Q: The target is a Flavobacteriales protein containing a type I restriction enzyme R protein N-terminal domain: MQVPKLNFENDFDLQIKQDKDTFFIYDLARKMWLVLTPEEWVRQHWLHYFHIVKKKNLSSLILEQKLELNGTTKRIDLLVTEKTKPKILIECKAPNIALKEIHFEQIARYNSLIGAQQIIISNGLHHIFAELTETGYQFRKAMD

The starting design is a 64-residue minibinder: LKFGSDDDADAIIKRFQLAAFRLALEEMKKNGKKDPKKLKKLKEFFEKKYPEEYKEIIRKYLKQ

The predicted pose of the binder on its target:
């Protein structure tokens, strides 16, 4: 099992266990053990970032919700809400996957249904931040 | 929390920003150009910031 150190400025206290040859990671919001994959490693870092650093209640962090668009089903990785309103939509990729424009185009189409004010696309080593404005998305180098 | 290493950040952001420009044009085409004031602002921003890429993208947009 090979997971890299990610670019989050914080060392989160992630709960990991091993059963035989399989590693598991604990999801605080869903209160369940998940198979530890490279993508799940990234997703759980974003969960802890919003919970620990941005002080969001776990109840406002929605994980892997299904959404349908044009007859296809997409599972949303992480949605940050505030008073039930969508605020930030995060798309997670495994660290070895380079972030490409098509990833943004795909998640932006789903966001037209969700209406989050911001999109984040992240492989844990690089993070792309975009804010939805009246004329489309504006990209930034940092979260804030 | 930042993009990552400082290397290539500007180039990568530019690629994504241009992709957002193409997406915004595509959506305005599908919606029958509901708001010409927004289209004008979008064009002015990209023409100023990325003039060469703007010319190519607008040329393709007009041919569709």
């Amino acid at each position: 099992m090979q997971v890299p150190k990610l670019n989050f400025e914080n060392d989160f206290d992630l709960q990991i266990k091993q059963d035989k040859d399989t590693f598991f990671i604990y999801d605080l919001a869903r209160k369940m053990w998940l198979v530890l994959t490279p993508e799940e490693w990234v997703r759980q870092h974003w969960l802890h970032y919003f919970h620990i650093v941005k002080k969001k209640n776990l109840s406002s962090l929605i994980l892997e919700q299904k959404l349908e668009l044009n007859g296809t089903t997409k599972r949303i990785d992480l949605l940050v809400t505030e008073k039930t309103k969508p605020k930030i939509l995060i798309e997670c990729k495994a660290p070895n996957i380079a972030l490409k424009e098509i990833h943004f185009e795909q998640i932006a189409r789903y966001n037209s249904l969700i209406g989050a004010q911001q999109i984040i696309i992240s492989n844990g080593l690089h993070h792309i931040f975009a804010e939805l404005t009246e004329t489309g998305y504006q990209f930034r180098k940092a979260m804030d | 929390l930042k993009f990552g290493s400082d290397d290539d950040a500007d180039a990568i952001i530019k690629r994504f920003q241009l992709a957002a420009f193409r997406l915004a044009l595509e959506e305005m085409k599908k919606n029958g150009k509901k708001d010409p004031k927004k289209l004008k602002k979008l064009k002015e921003f990209f023409e100023k910031k990325y003039p060469e890429e703007y010319k190519e993208i607008i040329r393709k947009y007009l041919k569709q």

How does it sit on the target?

A: All the structures and binding outcomes here are computed, not measured. In the binder's opening loop, L1 nestles against target F8, W46, Y49 and H127, while F3 pairs its backbone with target H127 and K141. Helix 1 lays I13, F16, A20 and L23 across a patch around target F104 and F139. Helix 2 rests on target E134, T135 and Q138.

Q: Is the first trial, K2→S/G4→Y/Q17→W/K38→N, predicted to bind more tightly or more loosely than the parent, the best design so far?

A: More loosely. In helix 1, W17 lies against target Q138 and F139 but loses glutamine's hydrogen bonds to the backbone of target Y137 and F139. Binder S2 and Y4 gain packing with target A142 and H126, and N38 shifts from target E134 to T135. The lost bonds may matter, but no mutation is isolated.

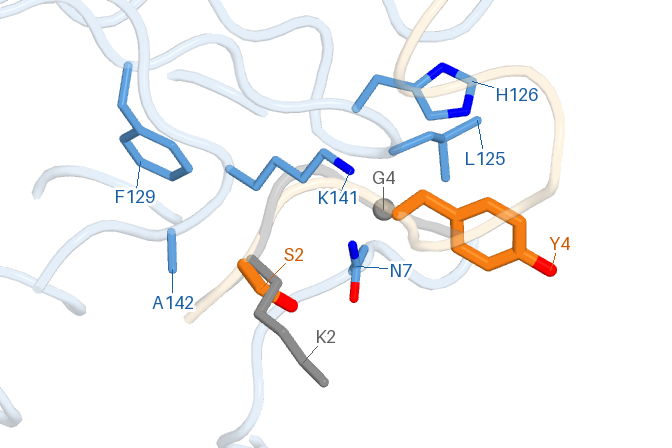
K2→S/G4→Y near target N7, H126 and A142, with old side chains gray, new ones orange and target residues blue. These views use one predicted model apiece and draw its polar contacts as dashes; some don't hold up in repeat predictions, and the text doesn't count them.

Q: My budget only covers variants expected to improve binding. Does K2→I/F3→K/Q17→E/A24→H qualify?

A: It doesn't; predicted binding falls sharply. The binder's loop slips by a residue: I2 takes over L1's aromatic pocket, and K3 loses the backbone pairing with target H127 and K141. Binder E17 also gives up glutamine's hydrogen bonds, while H24 meets target T135. The slipped loop is one plausible cause.

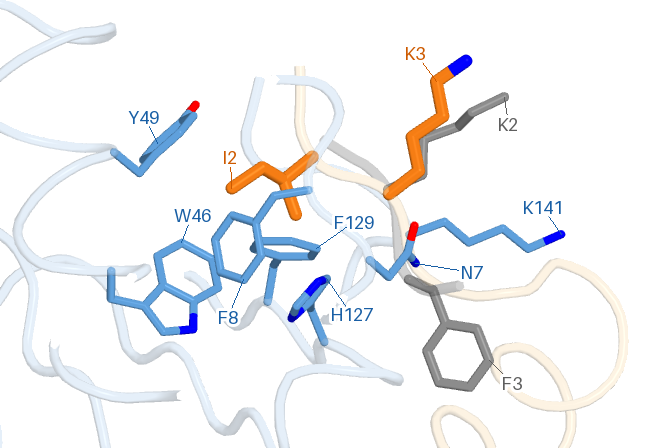
K2→I/F3→K with target N7, F8, W46, Y49 and H127.

Q: True or false: Q17→N would boost affinity.

A: True, predicted affinity rises, and this becomes the parent. Asparagine keeps the packing and the hydrogen bond at target F139, though not the bond to Y137. Binder A19 now reaches target F104, and A20 reaches target Y137, suggesting that the shorter amide lets helix 1 settle closer.

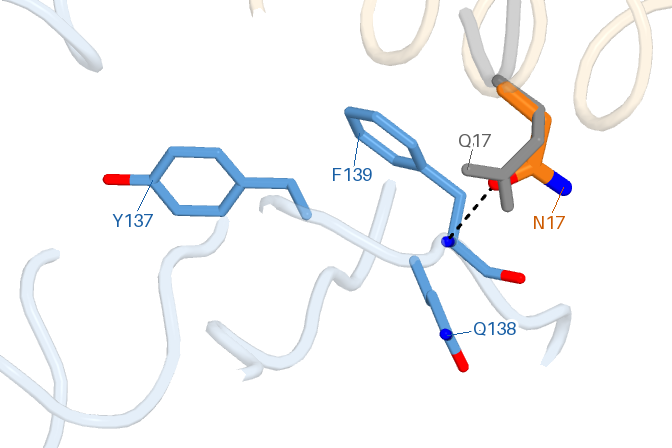
Q17→N beside target Y137, Q138 and F139.

Q: Would K2→V help or hurt the interaction?

A: Neither, really, in the prediction, so the parent stays. Binder K2 only grazes the target from the opening loop. Valine restores a hydrogen bond to target N7, but through its backbone, so the side chain may matter little.

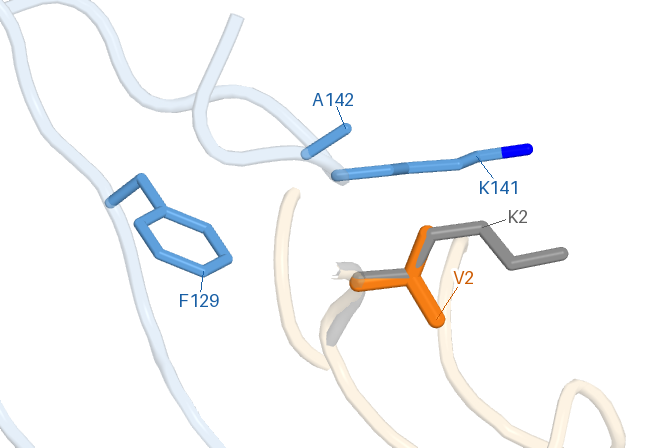
K2→V near target F129, K141 and A142.

Q: Is A20→L a weaker or stronger partner?

A: Much weaker, by prediction. In helix 1, A20 fits against target F104, Y137 and F139. The variant has no reliable pose to inspect, but leucine probably needs more room than these rings leave.

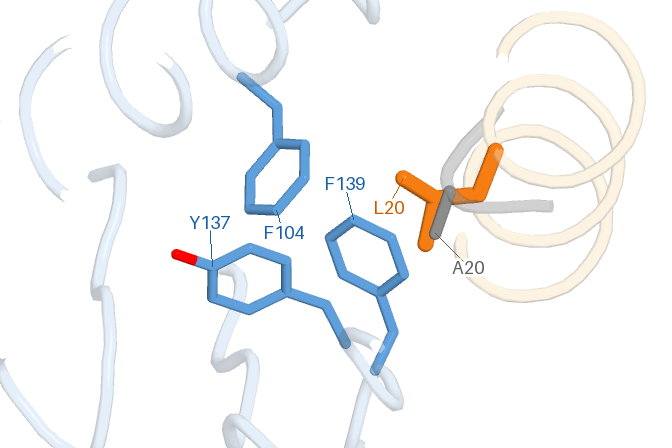
A20→L with target F104, Y137 and F139.

Q: What is the predicted effect of K2→M/I13→M/R15→E/F16→I on binding?

A: Decline, and a steep one. In the parent's helix 1, F16 spans target residues including F104, I128 and F139, I13 touches target F139 and R140, and R15 pairs with target E101. Removing the ring and setting acid against acid could both hurt, but the variant cannot be placed with confidence.

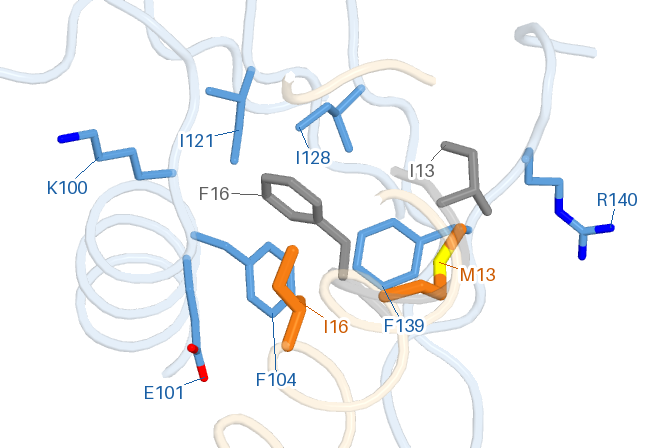
F16→I/I13→M with target E101, F104, I128 and F139.

Q: Does F3→V bind more tightly or more loosely than the parent?

A: More loosely, as modelled. Valine preserves the loop's backbone pairing, but trades packing with target H126 and I128 for F129 and K141. A ring probably covers this surface better than a short, branched side chain.

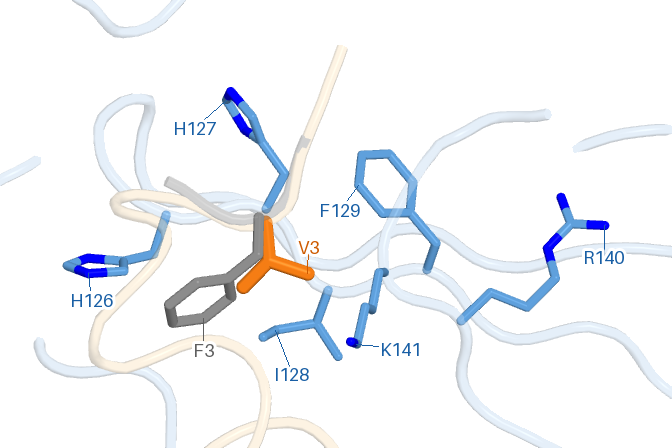
F3→V among target H126, I128, F129 and K141.

Q: Does L1→Y/R15→Y/K38→P/F45→H earn a place in my budget?

A: No; predicted binding drops a long way, and no trustworthy pose emerges. Tyrosine may crowd binder L1's aromatic pocket, and Y15 cannot keep the salt bridge to target E101. In helix 2, proline may disturb the backbone, while H45 replaces a ring that rests on target Q138. The trial cannot separate these effects.

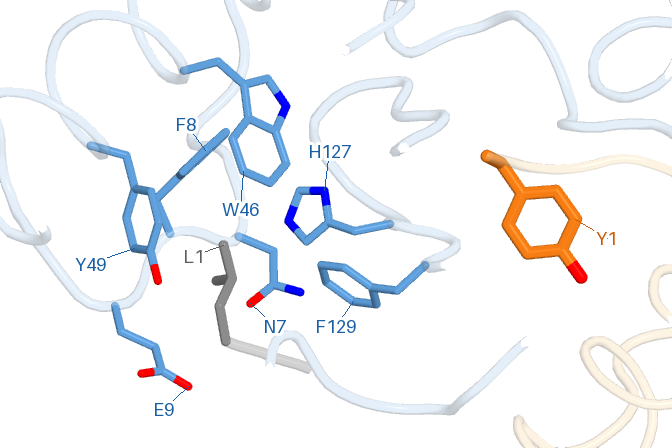
L1→Y, laid onto the parent's pose, with target F8, W46, Y49 and H127.

Q: True or false: A20→K would raise affinity.

A: False; computed affinity falls steeply, and the pose is uncertain. Lysine puts a long, charged chain where alanine meets the target's aromatic rings. Taken with the leucine result, this suggests a shortage of space.

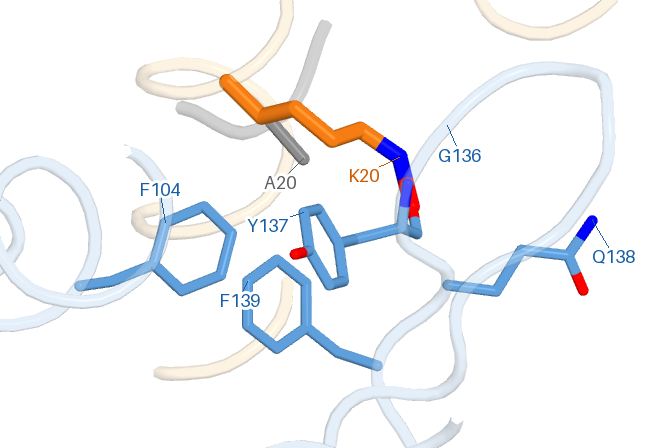
A20→K with target F104, Y137 and F139.

Q: Would F16→S help or hurt?

A: It is predicted to hurt badly. Phenylalanine touches target L99, K100, E101, F104, I128 and F139, whereas serine reaches only F139. This single mutation points to binder F16 as a hydrophobic anchor.

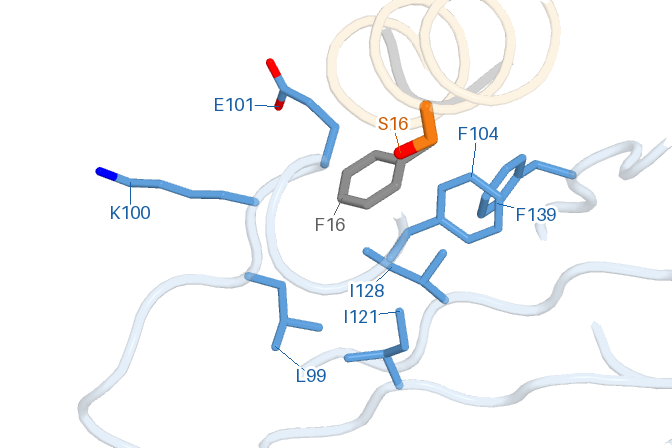
F16→S among target L99, F104, I128 and F139.

Q: Does N17→M make a weaker or stronger partner?

A: Weaker, it appears from the prediction. Methionine lies along target Q138 and F139 but loses the hydrogen bond to the F139 backbone. The contacts that binder A19 and A20 gained with asparagine also disappear, so both length and polarity may count.

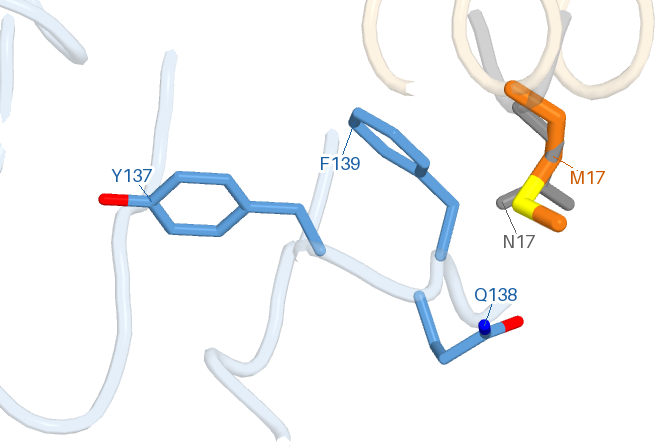
N17→M beside target Y137, Q138 and F139.

Q: What verdict describes the predicted effect of L42→M?

A: Decline. In helix 2, leucine sits against target T135, which methionine hardly reaches. Binder A19 and A20 also lose touch with target F104 and F139, respectively, so leucine may help seat helix 1.

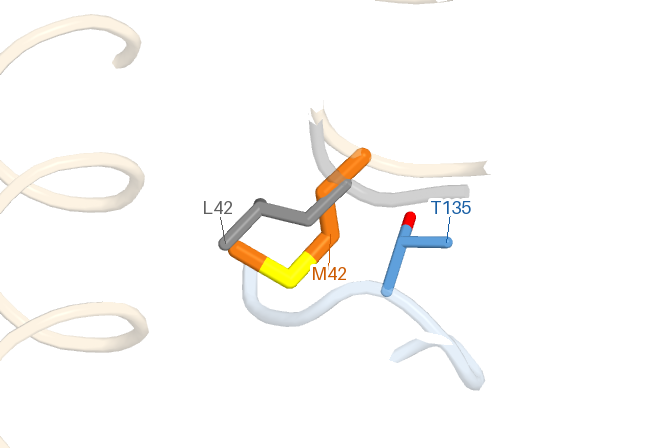
L42→M beside target T135.

Q: Would I13→W hold the target more tightly or more loosely?

A: Far more loosely, by prediction. Tryptophan keeps isoleucine's contacts with target F139 and R140, adds K141 and donates a hydrogen bond to the R140 backbone. Yet binder F16 loses target L99, and A19 loses target F104. The bulky ring may gain local contacts at the expense of the whole helix's fit.

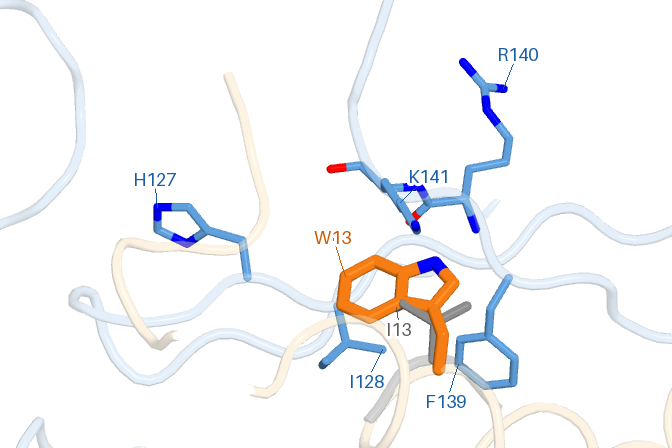
I13→W with target F139, R140 and K141.

Q: Does L42→Q qualify for the budget?

A: It doesn't; modelled binding goes down. Glutamine still touches target T135 and adds a hydrogen bond to its backbone, but binder F16, A19 and A20 lose target L99, F104 and F139, respectively. As with methionine, the cost may lie in helix 1.

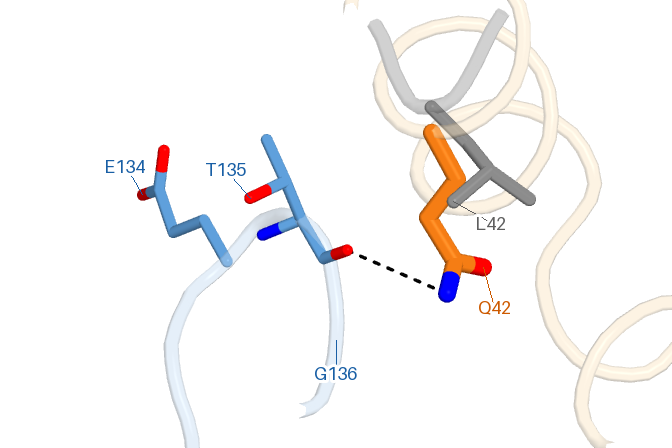
L42→Q near target E134, T135 and G136.

Q: True or false: F3→Y/I13→V/E26→R/K43→L would increase affinity.

A: True, predicted affinity goes up, and these mutations join N17 in the new parent. Binder Y3 keeps phenylalanine's contacts, and V13 adds target K141 to those of isoleucine. In helix 1, R26 forms a salt bridge with target E105, where glutamate had no steady partner. Binder position 43 makes no lasting target contact either way. The new charge pair is a plausible contributor, but the credit cannot be divided.

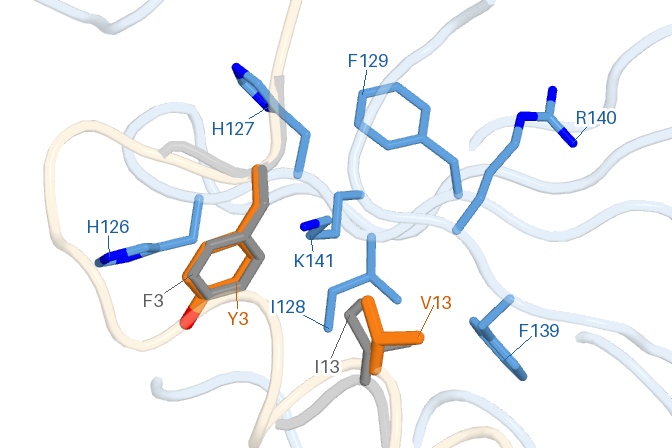
F3→Y/I13→V with target H126, I128, F139 and K141.

Q: Would Y3→F/A9→P/R15→A/K38→A help or hurt?

A: Hurt, according to the prediction. Binder F3 and P9 keep their predecessors' contacts, but A15 loses the salt bridge to target E101, and A38 only skims target E134 and T135, where lysine rests. Binder R22 picks up E101, apparently without making up the difference. Proline might also strain helix 1.

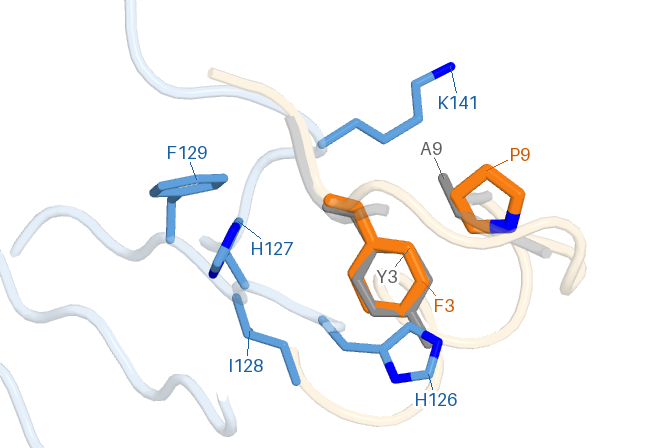
Y3→F/A9→P with target H126, I128 and K141.

Q: Is S5→G a weaker or stronger partner?

A: Apparently neither; predicted binding is level, and the parent stays. In the opening loop, serine brushes target N7 and glycine brushes target H126, so little seems to depend on this side chain.

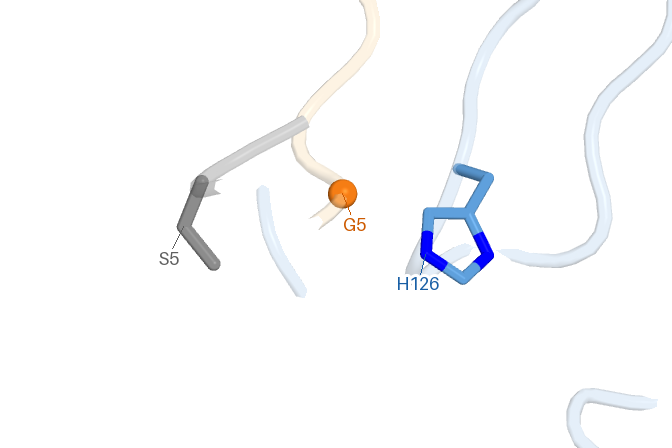
S5→G near target H126, with the parent laid onto the new pose.

Q: Which design is best overall?

A: The one carrying F3→Y/I13→V/Q17→N/E26→R/K43→L. It is predicted to bind better than the start, with a confidently modelled interface. Its sequence is: LKYGSDDDADAIVKRFNLAAFRLALREMKKNGKKDPKKLKKLLEFFEKKYPEEYKEIIRKYLKQ

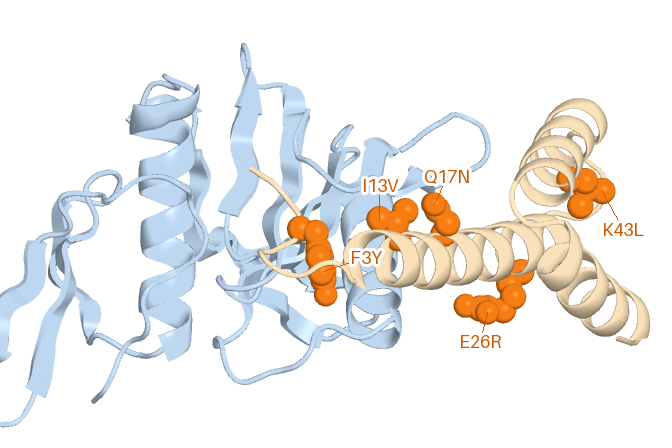
The final complex, with the target pale blue, the binder pale orange and side chains that differ from the start as orange spheres.

Q: What does this target want from a binder?

A: The predictions favor a helix seated closely on target F104, I128, Y137 and F139. On the binder, that means a large aromatic at 16, a small alanine at 20 and a short amide at 17 that bonds to the target backbone. Position 13 suits a modest branched side chain, and leucine does best of those tried at 42.

In the opening loop, they favor an aromatic at 3 with its backbone pairing intact, alongside L1 in the aromatic pocket. Arginines at 15 and 26 complement target E101 and E105, though positions 1, 15 and 26 never change alone. Binder positions 2 and 5 tolerate the single mutations tried.

The predictions argue against bulk at 13 or 20, removing the ring at 3 or 16, and a long hydrophobic chain at 17. An extra local hydrogen bond is not expected to pay if it loosens the fit of helix 1.